# Antibody side chains at an acidic surface of a YCII-related protein

The antibody Fv examined here covered a patch of loops and strands, with a helix at its edge, on a YCII-related domain-containing protein from Actinomycetota. The patch was rich in aspartate and glutamate, interspersed with proline, aliphatic and aromatic side chains. None of these antibodies was made or assayed, so all structures and outcomes are computed.

Target sequence: MAEVVVEIHVPMVPVSGPHLWIDRIEEFLTELEEGGDVEVPDDGEEFGDVYVFLLGGAGEEELLAAASRAVSLPDVPAGAFAMVTDDEAPEWGLGRRVDLPLR

Starting Fv: VH: EVQLVQSGAEVKKPGASVKVSCKASGYTSTYDITHWVRQAPGQGLEWIGGIKPDRGRTYYRRKFQGRVTMTADTSTSTVYMELSSLRSEDTAVYYCARGPVEMYFPRYGFAYWGQGTLVTVSS VL: DVQVTQSPSSLSASVGDRVTITCRSSQSIDPKNLSKGLSWYLHKPGKAPQLLIYDISHRASGVPDRFSGSGSGTDFTLTISSLQPEDFATYYCLQSSKYTSTFGQGTKVEIK

Binder residues carry the label VH or VL, and unlabelled residues belong to the target. Numbering is sequential along each chain and follows no antibody scheme. Each design was built from and compared with the parent sequence, meaning the best one up to that point.

## 1. VH Y59H and VL K98A

Pairing VH Y59H with VL K98A gave a large predicted loss. VH Tyr59 had hydrogen-bonded to Asp43, while VL Lys98 had formed a salt bridge with Glu33 and a hydrogen bond to the Val40 backbone. The variant could not be placed reliably, perhaps because the shorter side chains fell short of these partners.

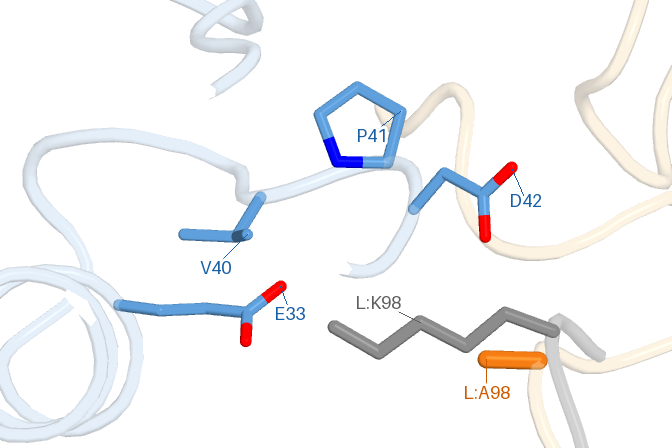
VL K98A overlaid on the parent pose near Glu33 and Val40, with the old side chain gray, the new one orange and target residues blue. In every panel, a dashed line is a polar contact in that particular model; some don't hold up in repeat predictions, and the text doesn't count them.

## 2. VH D54K

With VH D54K, the Fv was predicted to bind far worse. VH Asp54 had sat near the like-charged Glu45, so a lysine might have seemed a natural fit. No dependable pose emerged, and the contacts did not explain the loss.

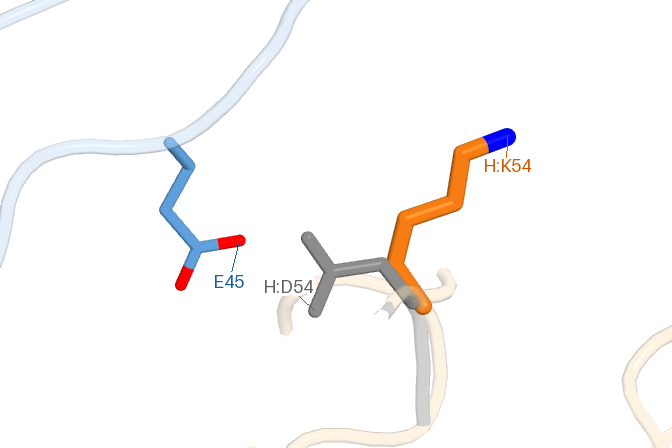
VH D54K overlaid on the parent pose beside Glu45.

## 3. VL K98Y

VL K98Y was computed to be strongly unfavorable, and it left the binding geometry uncertain. Tyrosine cannot reproduce lysine's salt bridge to Glu33, so this single replacement suggested that positive charge mattered here in CDR-L3.

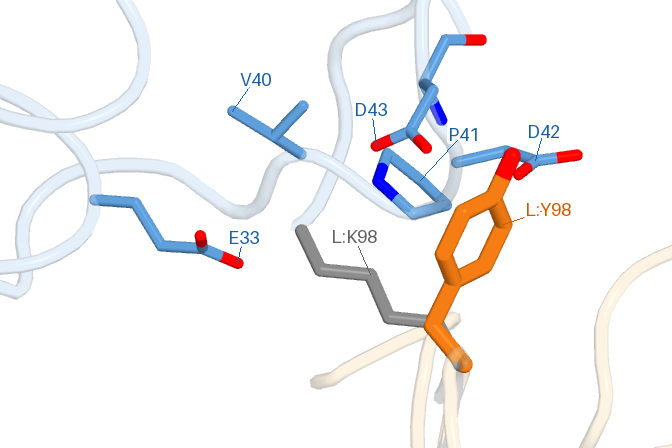
VL K98Y on the parent pose, with Glu33, Val40 and Pro41.

## 4. VH Y104E and VH F105L

The modelled interaction got much weaker with VH Y104E and VH F105L in CDR-H3. VH Tyr104 had only grazed Asp42, whereas VH Phe105 had rested against Pro41 and Asp87. The new contacts were unresolved, but charge repulsion and lost aromatic packing were both plausible causes.

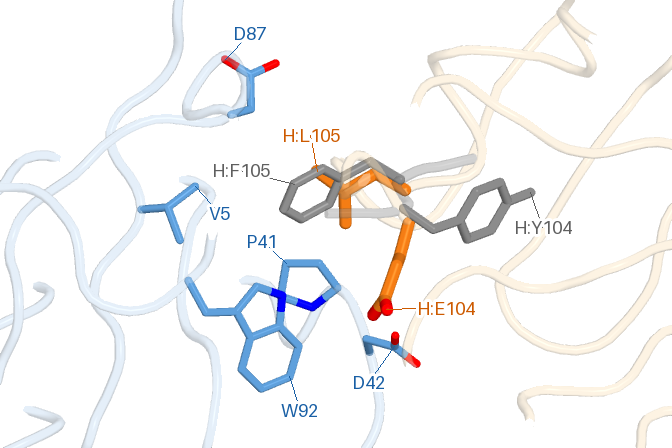
VH Y104E and VH F105L on the parent pose near Pro41, Asp42 and Asp87.

## 5. VL S35H and VL K98F

Combining VL S35H with VL K98F brought a large predicted loss, with no trustworthy pose. Phenylalanine could supply neither of the polar bonds made by VL Lys98. Histidine may also have crowded the Glu39 to Pro41 stretch, which VL Ser35 had only brushed.

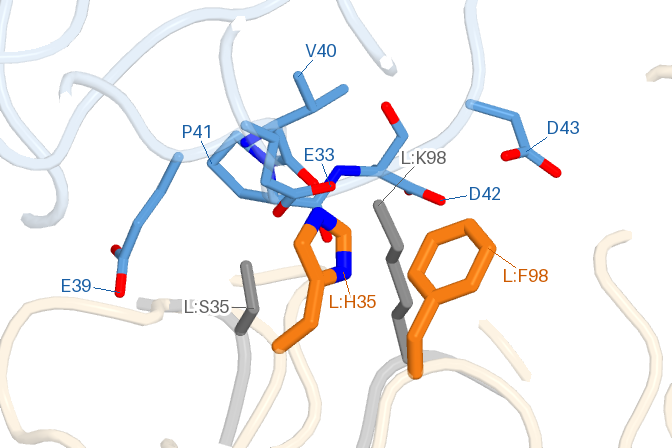
VL S35H and VL K98F on the parent pose near Glu33, Glu39 and Val40.

## 6. VH R107Q and VL L34H

The design carrying VH R107Q and VL L34H was predicted to bind far worse and could not be positioned with confidence. VH Arg107 had formed a salt bridge with Asp87, and VL Leu34 had nestled among Glu3, Pro41, Gly56 and Asp87. Removing the charge or making the packing residue polar could each have been responsible.

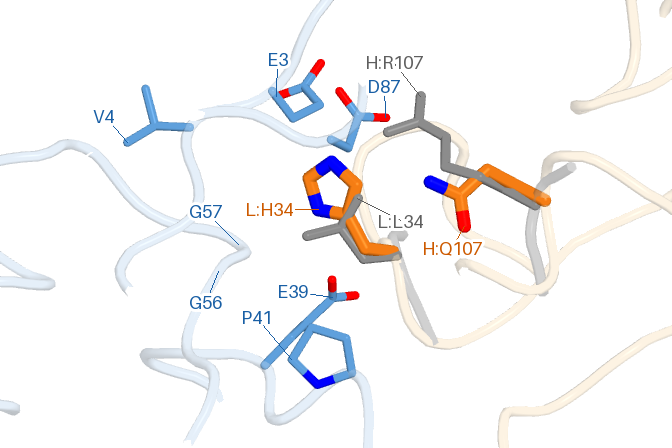
VH R107Q and VL L34H on the parent pose near Glu3, Pro41 and Asp87.

## 7. VH Y31R

VH Y31R, in CDR-H1, produced a predicted gain and entered the parent sequence. Arginine still lay against Glu45 and Trp92, but gave up tyrosine's contact with Phe47 and its hydrogen bond to the Glu46 backbone. A positive side chain probably suited these acidic surroundings.

Elsewhere, VH Lys52 gained a salt bridge to Asp43, and hydrogen bonds formed from VH Tyr104 to Trp92 and from VL Ser35 to Glu39. VH Met103 lost its packing against Leu54 and Trp92.

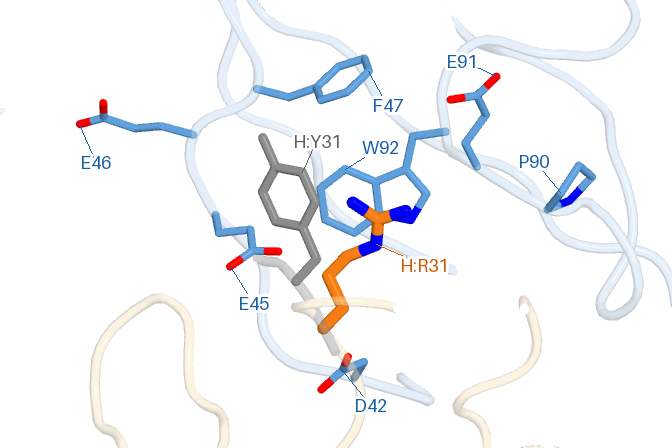
VH Y31R with Glu45, Glu46, Phe47 and Trp92.

## 8. VH Y104T and VL S35H

Together, VH Y104T and VL S35H were computed to be highly unfavorable. In the parent sequence, VH Tyr104 had contacted Asp42, Leu54 and Trp92, while VL Ser35 had bonded to Glu39 and touched Pro41. Threonine may have been too short and histidine too bulky, though there was no reliable pose to check.

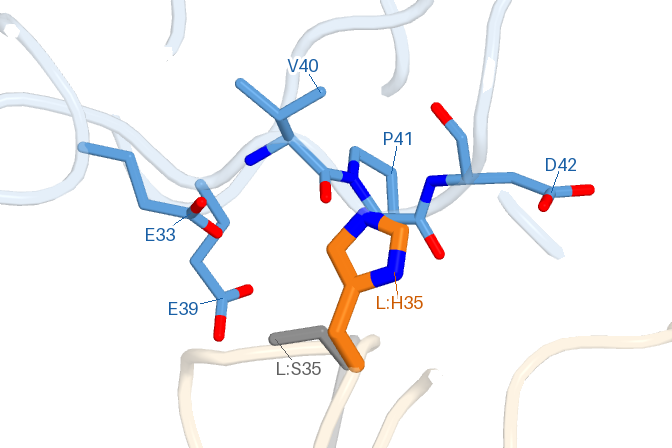
VL S35H on the parent pose near Glu39 and Pro41.

## 9. VH R31W and VH Y104G

VH R31W with VH Y104G weakened the modelled interaction. The new tryptophan lay against Phe47 and Trp92 but lacked arginine's contact with Glu45, and glycine kept none of the contacts of VH Tyr104. The salt bridge from VH Lys52 to Asp43 also disappeared. Aromatic packing apparently did not offset these losses.

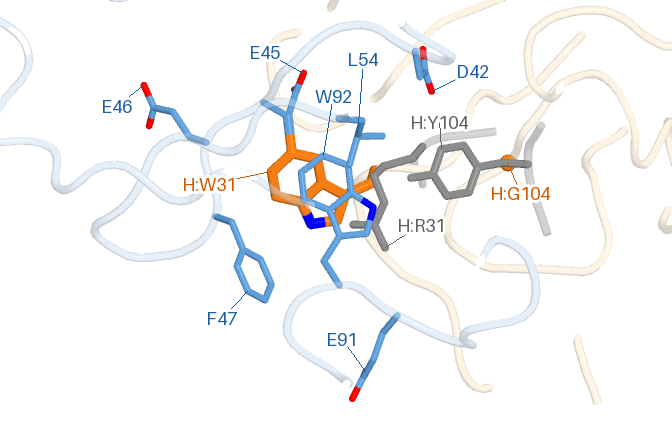
VH R31W and VH Y104G with Glu45, Phe47, Leu54 and Trp92.

## 10. VH R57K and VL S35I

A predicted loss followed VH R57K and VL S35I. Lysine preserved the salt bridge to Asp43, but isoleucine, having no hydroxyl, lost serine's hydrogen bond to Glu39 and made no lasting contact. The Fv shifted, and the salt bridge between VH Arg107 and Asp87 broke. These changes cast more suspicion on the VL replacement without isolating it.

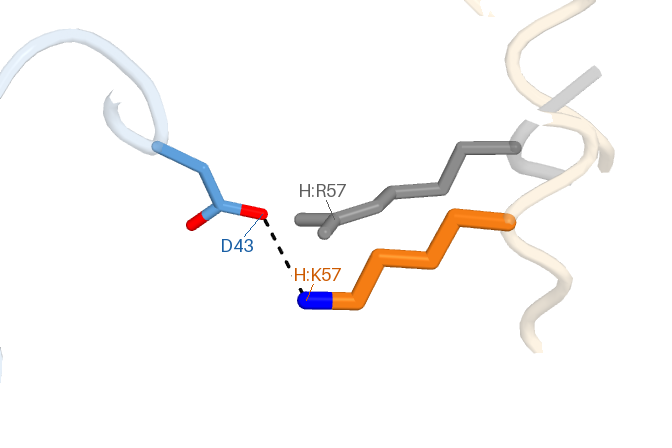
VH R57K beside Asp43.

## 11. VH R107K and VL L34Y

With VH R107K and VL L34Y, the modelled interaction got far weaker. Tyrosine retained leucine's contacts, but lysine failed to hold Asp87 despite its charge. The pose moved, and VH Tyr108 lost its hydrogen bond to Asp87 as well. Arginine's longer, forked side chain may have been needed, or the tyrosine ring may have displaced the Fv.

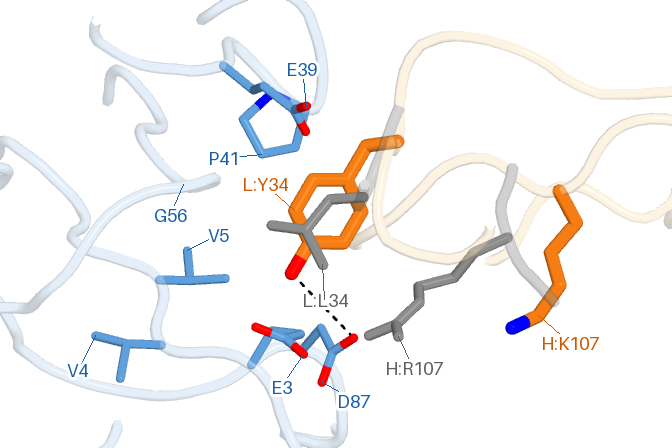
VH R107K and VL L34Y with Glu3, Pro41 and Asp87.

## 12. VH R31V and VH R55K

The pair VH R31V and VH R55K was computed to be unfavorable. Valine touched Trp92 but no longer reached Glu45. Lysine stayed against Glu45 without the salt bridge that VH Arg55 had made. Both replacements thus loosened the hold on the same glutamate, a likely reason for the result.

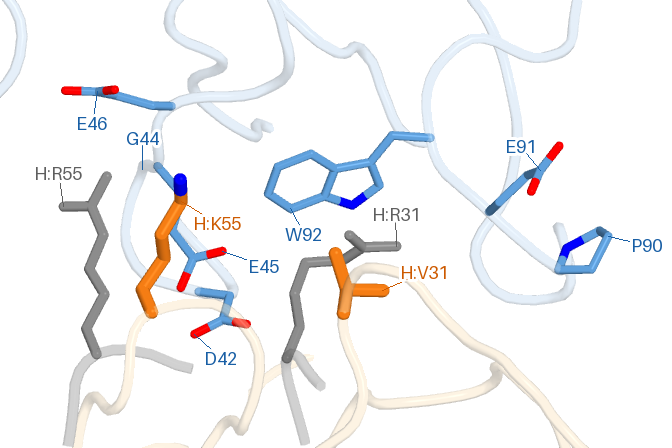
VH R31V and VH R55K with Glu45 and Trp92.

## 13. VH F105Y

VH F105Y was predicted to bind worse. The ring remained against Pro41 and Asp87 but lost Val5 and Leu54, and VL Asn33 lost its hydrogen bond to Glu39. Tyrosine adds only a hydroxyl, which was probably hard to accommodate beside nonpolar side chains.

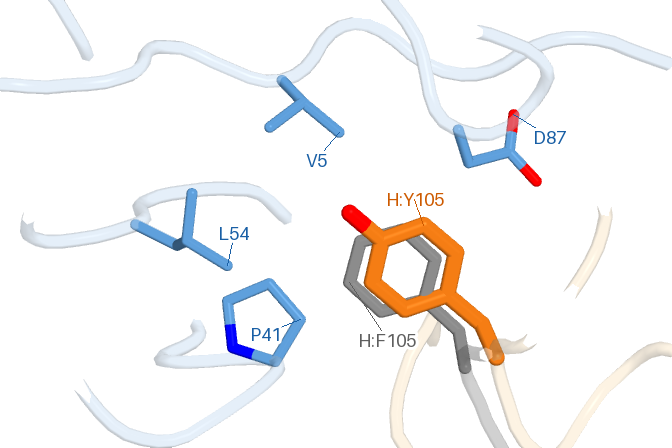
VH F105Y among Val5, Pro41, Leu54 and Asp87.

## 14. VL N33S and VL S35T

The modelled interaction got stronger with VL N33S and VL S35T, and both were carried forward. Each CDR-L1 position kept its hydrogen bond to Glu39. Packing against that glutamate passed from VL position 33 to VL Thr35, which no longer leaned on Pro41.

Small hydroxyl side chains may have fitted neatly around Glu39. The contacts explained the gain only partly, however, since VH Tyr59 and VH Tyr104 lost their hydrogen bonds to Asp43 and Trp92, respectively.

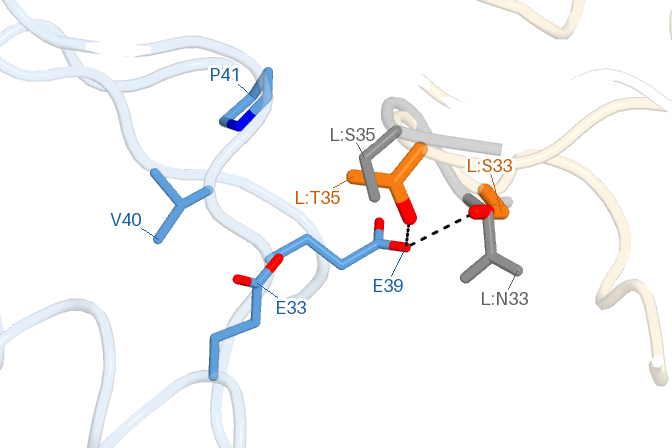
VL N33S and VL S35T with Glu39, Val40 and Pro41.

## 15. VH E102V and VL S33Y

Introducing VH E102V and VL S33Y led to a predicted loss. Valine gave up glutamate's contact with Pro90 and merely skimmed Asp87 to Ala89. Tyrosine lay against Glu39 without serine's hydrogen bond, and VL Lys32 left Glu3. Any benefit from removing a negative charge seemed to be outweighed.

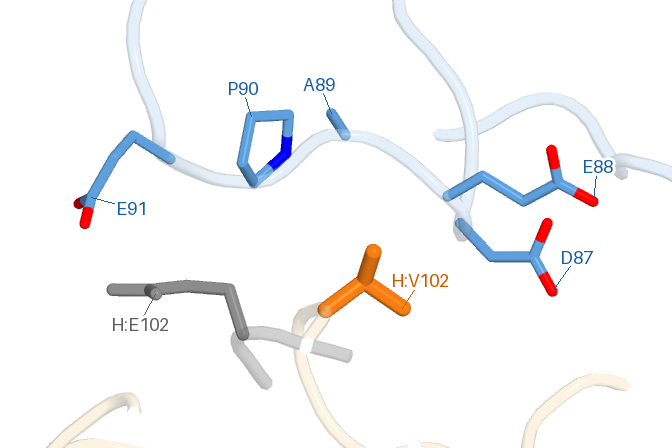
VH E102V beside the target loop from Asp87 to Glu91.

## 16. VH V101R and VH E102Y

VH V101R plus VH E102Y was computed to be favorable, and both joined the parent sequence. Where valine had scarcely reached Asp87, arginine formed a salt bridge with Glu88. Tyrosine extended glutamate's contact with Pro90 across Asp87, Ala89, Glu91 and Trp92, and VH Met103 gained contact with Pro41. Better charge matching and broader packing probably both helped, but their shares could not be separated.

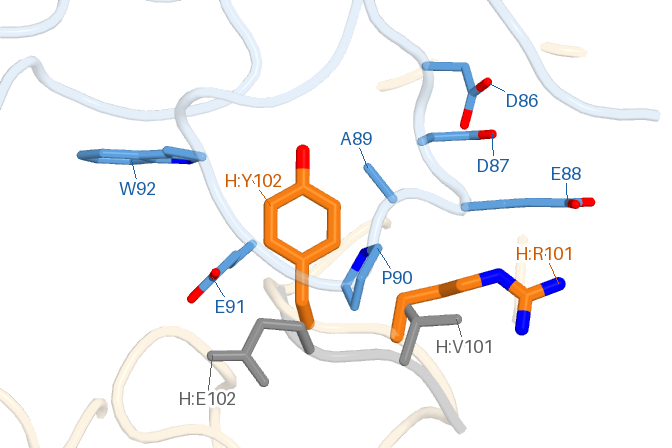
VH V101R and VH E102Y along target residues Asp86 to Trp92.

## 17. VH R57K and VL H58K

Predicted binding was essentially unchanged by VH R57K with VL H58K, so the parent sequence stood. VH Arg57 had by now formed salt bridges with Asp42, Asp43 and Glu45, of which lysine kept only Asp43. VL Lys58 lost histidine's contact with Met1. The missing contacts apparently contributed little.

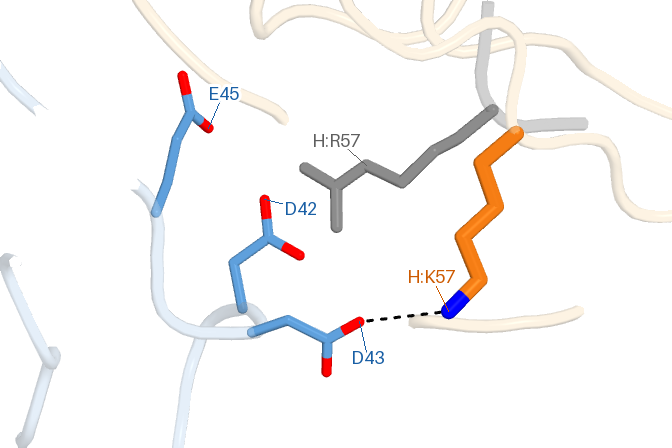
VH R57K with Asp42, Asp43 and Glu45.

## 18. VH R57K

On its own, VH R57K was computed to be about neutral and was not retained. Lysine again paired only with Asp43, which seemed sufficient. This suggested that VL H58K had mattered little, and that VL S35I had driven the loss in design 10, although that design had a different parent sequence.

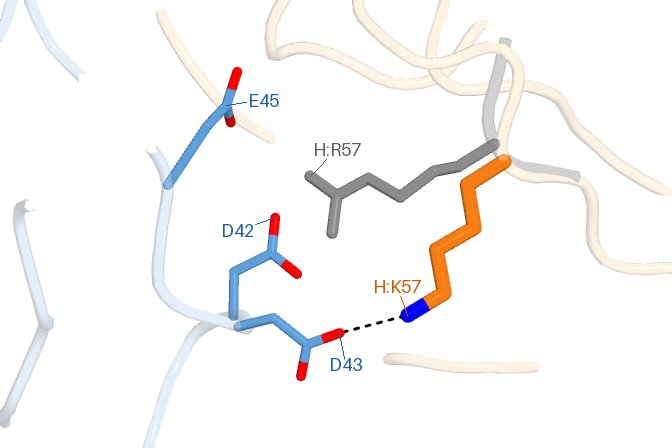
The replacement VH R57K near Asp42, Asp43 and Glu45.

## The final design and what the target favors

Design 16 was the best overall and was predicted to bind far better than the start. It carried VH Y31R, VH V101R, VH E102Y, VL N33S and VL S35T.

Final Fv: VH: EVQLVQSGAEVKKPGASVKVSCKASGYTSTRDITHWVRQAPGQGLEWIGGIKPDRGRTYYRRKFQGRVTMTADTSTSTVYMELSSLRSEDTAVYYCARGPRYMYFPRYGFAYWGQGTLVTVSS VL: DVQVTQSPSSLSASVGDRVTITCRSSQSIDPKSLTKGLSWYLHKPGKAPQLLIYDISHRASGVPDRFSGSGSGTDFTLTISSLQPEDFATYYCLQSSKYTSTFGQGTKVEIK

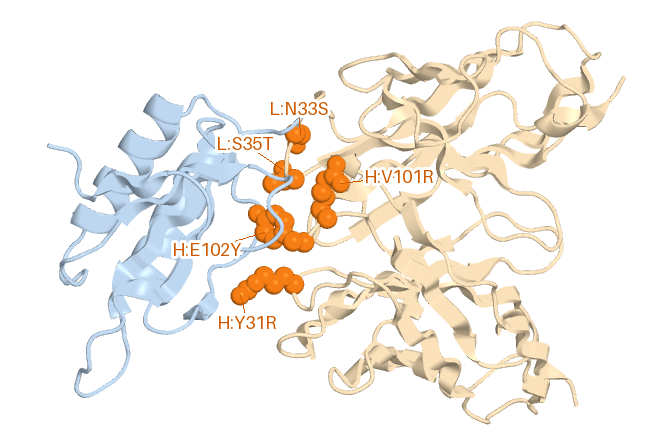
The whole final complex, with the target pale blue, the binder pale orange and side chains that differ from the start as orange spheres.

The predictions favored positive side chains within reach of particular carboxylates. In the final model, VH Arg31 and VH Arg55 paired with Glu45, VH Arg101 with Glu88, VH Arg107 with Asp87, and VL Lys98 with Glu33. At VH position 57, either arginine or lysine served Asp43.

Between these charges, the models preferred closely fitted packing: VH Phe105 against Val5 and Pro41, VL Leu34 between Pro41 and Asp87, and VH Tyr102 along the loop from Asp87 to Trp92. Around Glu39 they favored small hydrogen-bonding residues, VL Ser33 and VL Thr35.

Single replacements argued against tyrosine at VL 98 or VH 105, and against lysine at VH 54, a warning that an acidic target need not reward every added positive charge. With less certainty, because the replacements came in pairs, the predictions also disfavored bulky residues at VL 33 and VL 35, loss of the VH Tyr104 ring, and changes to VH Arg107 or VL Leu34.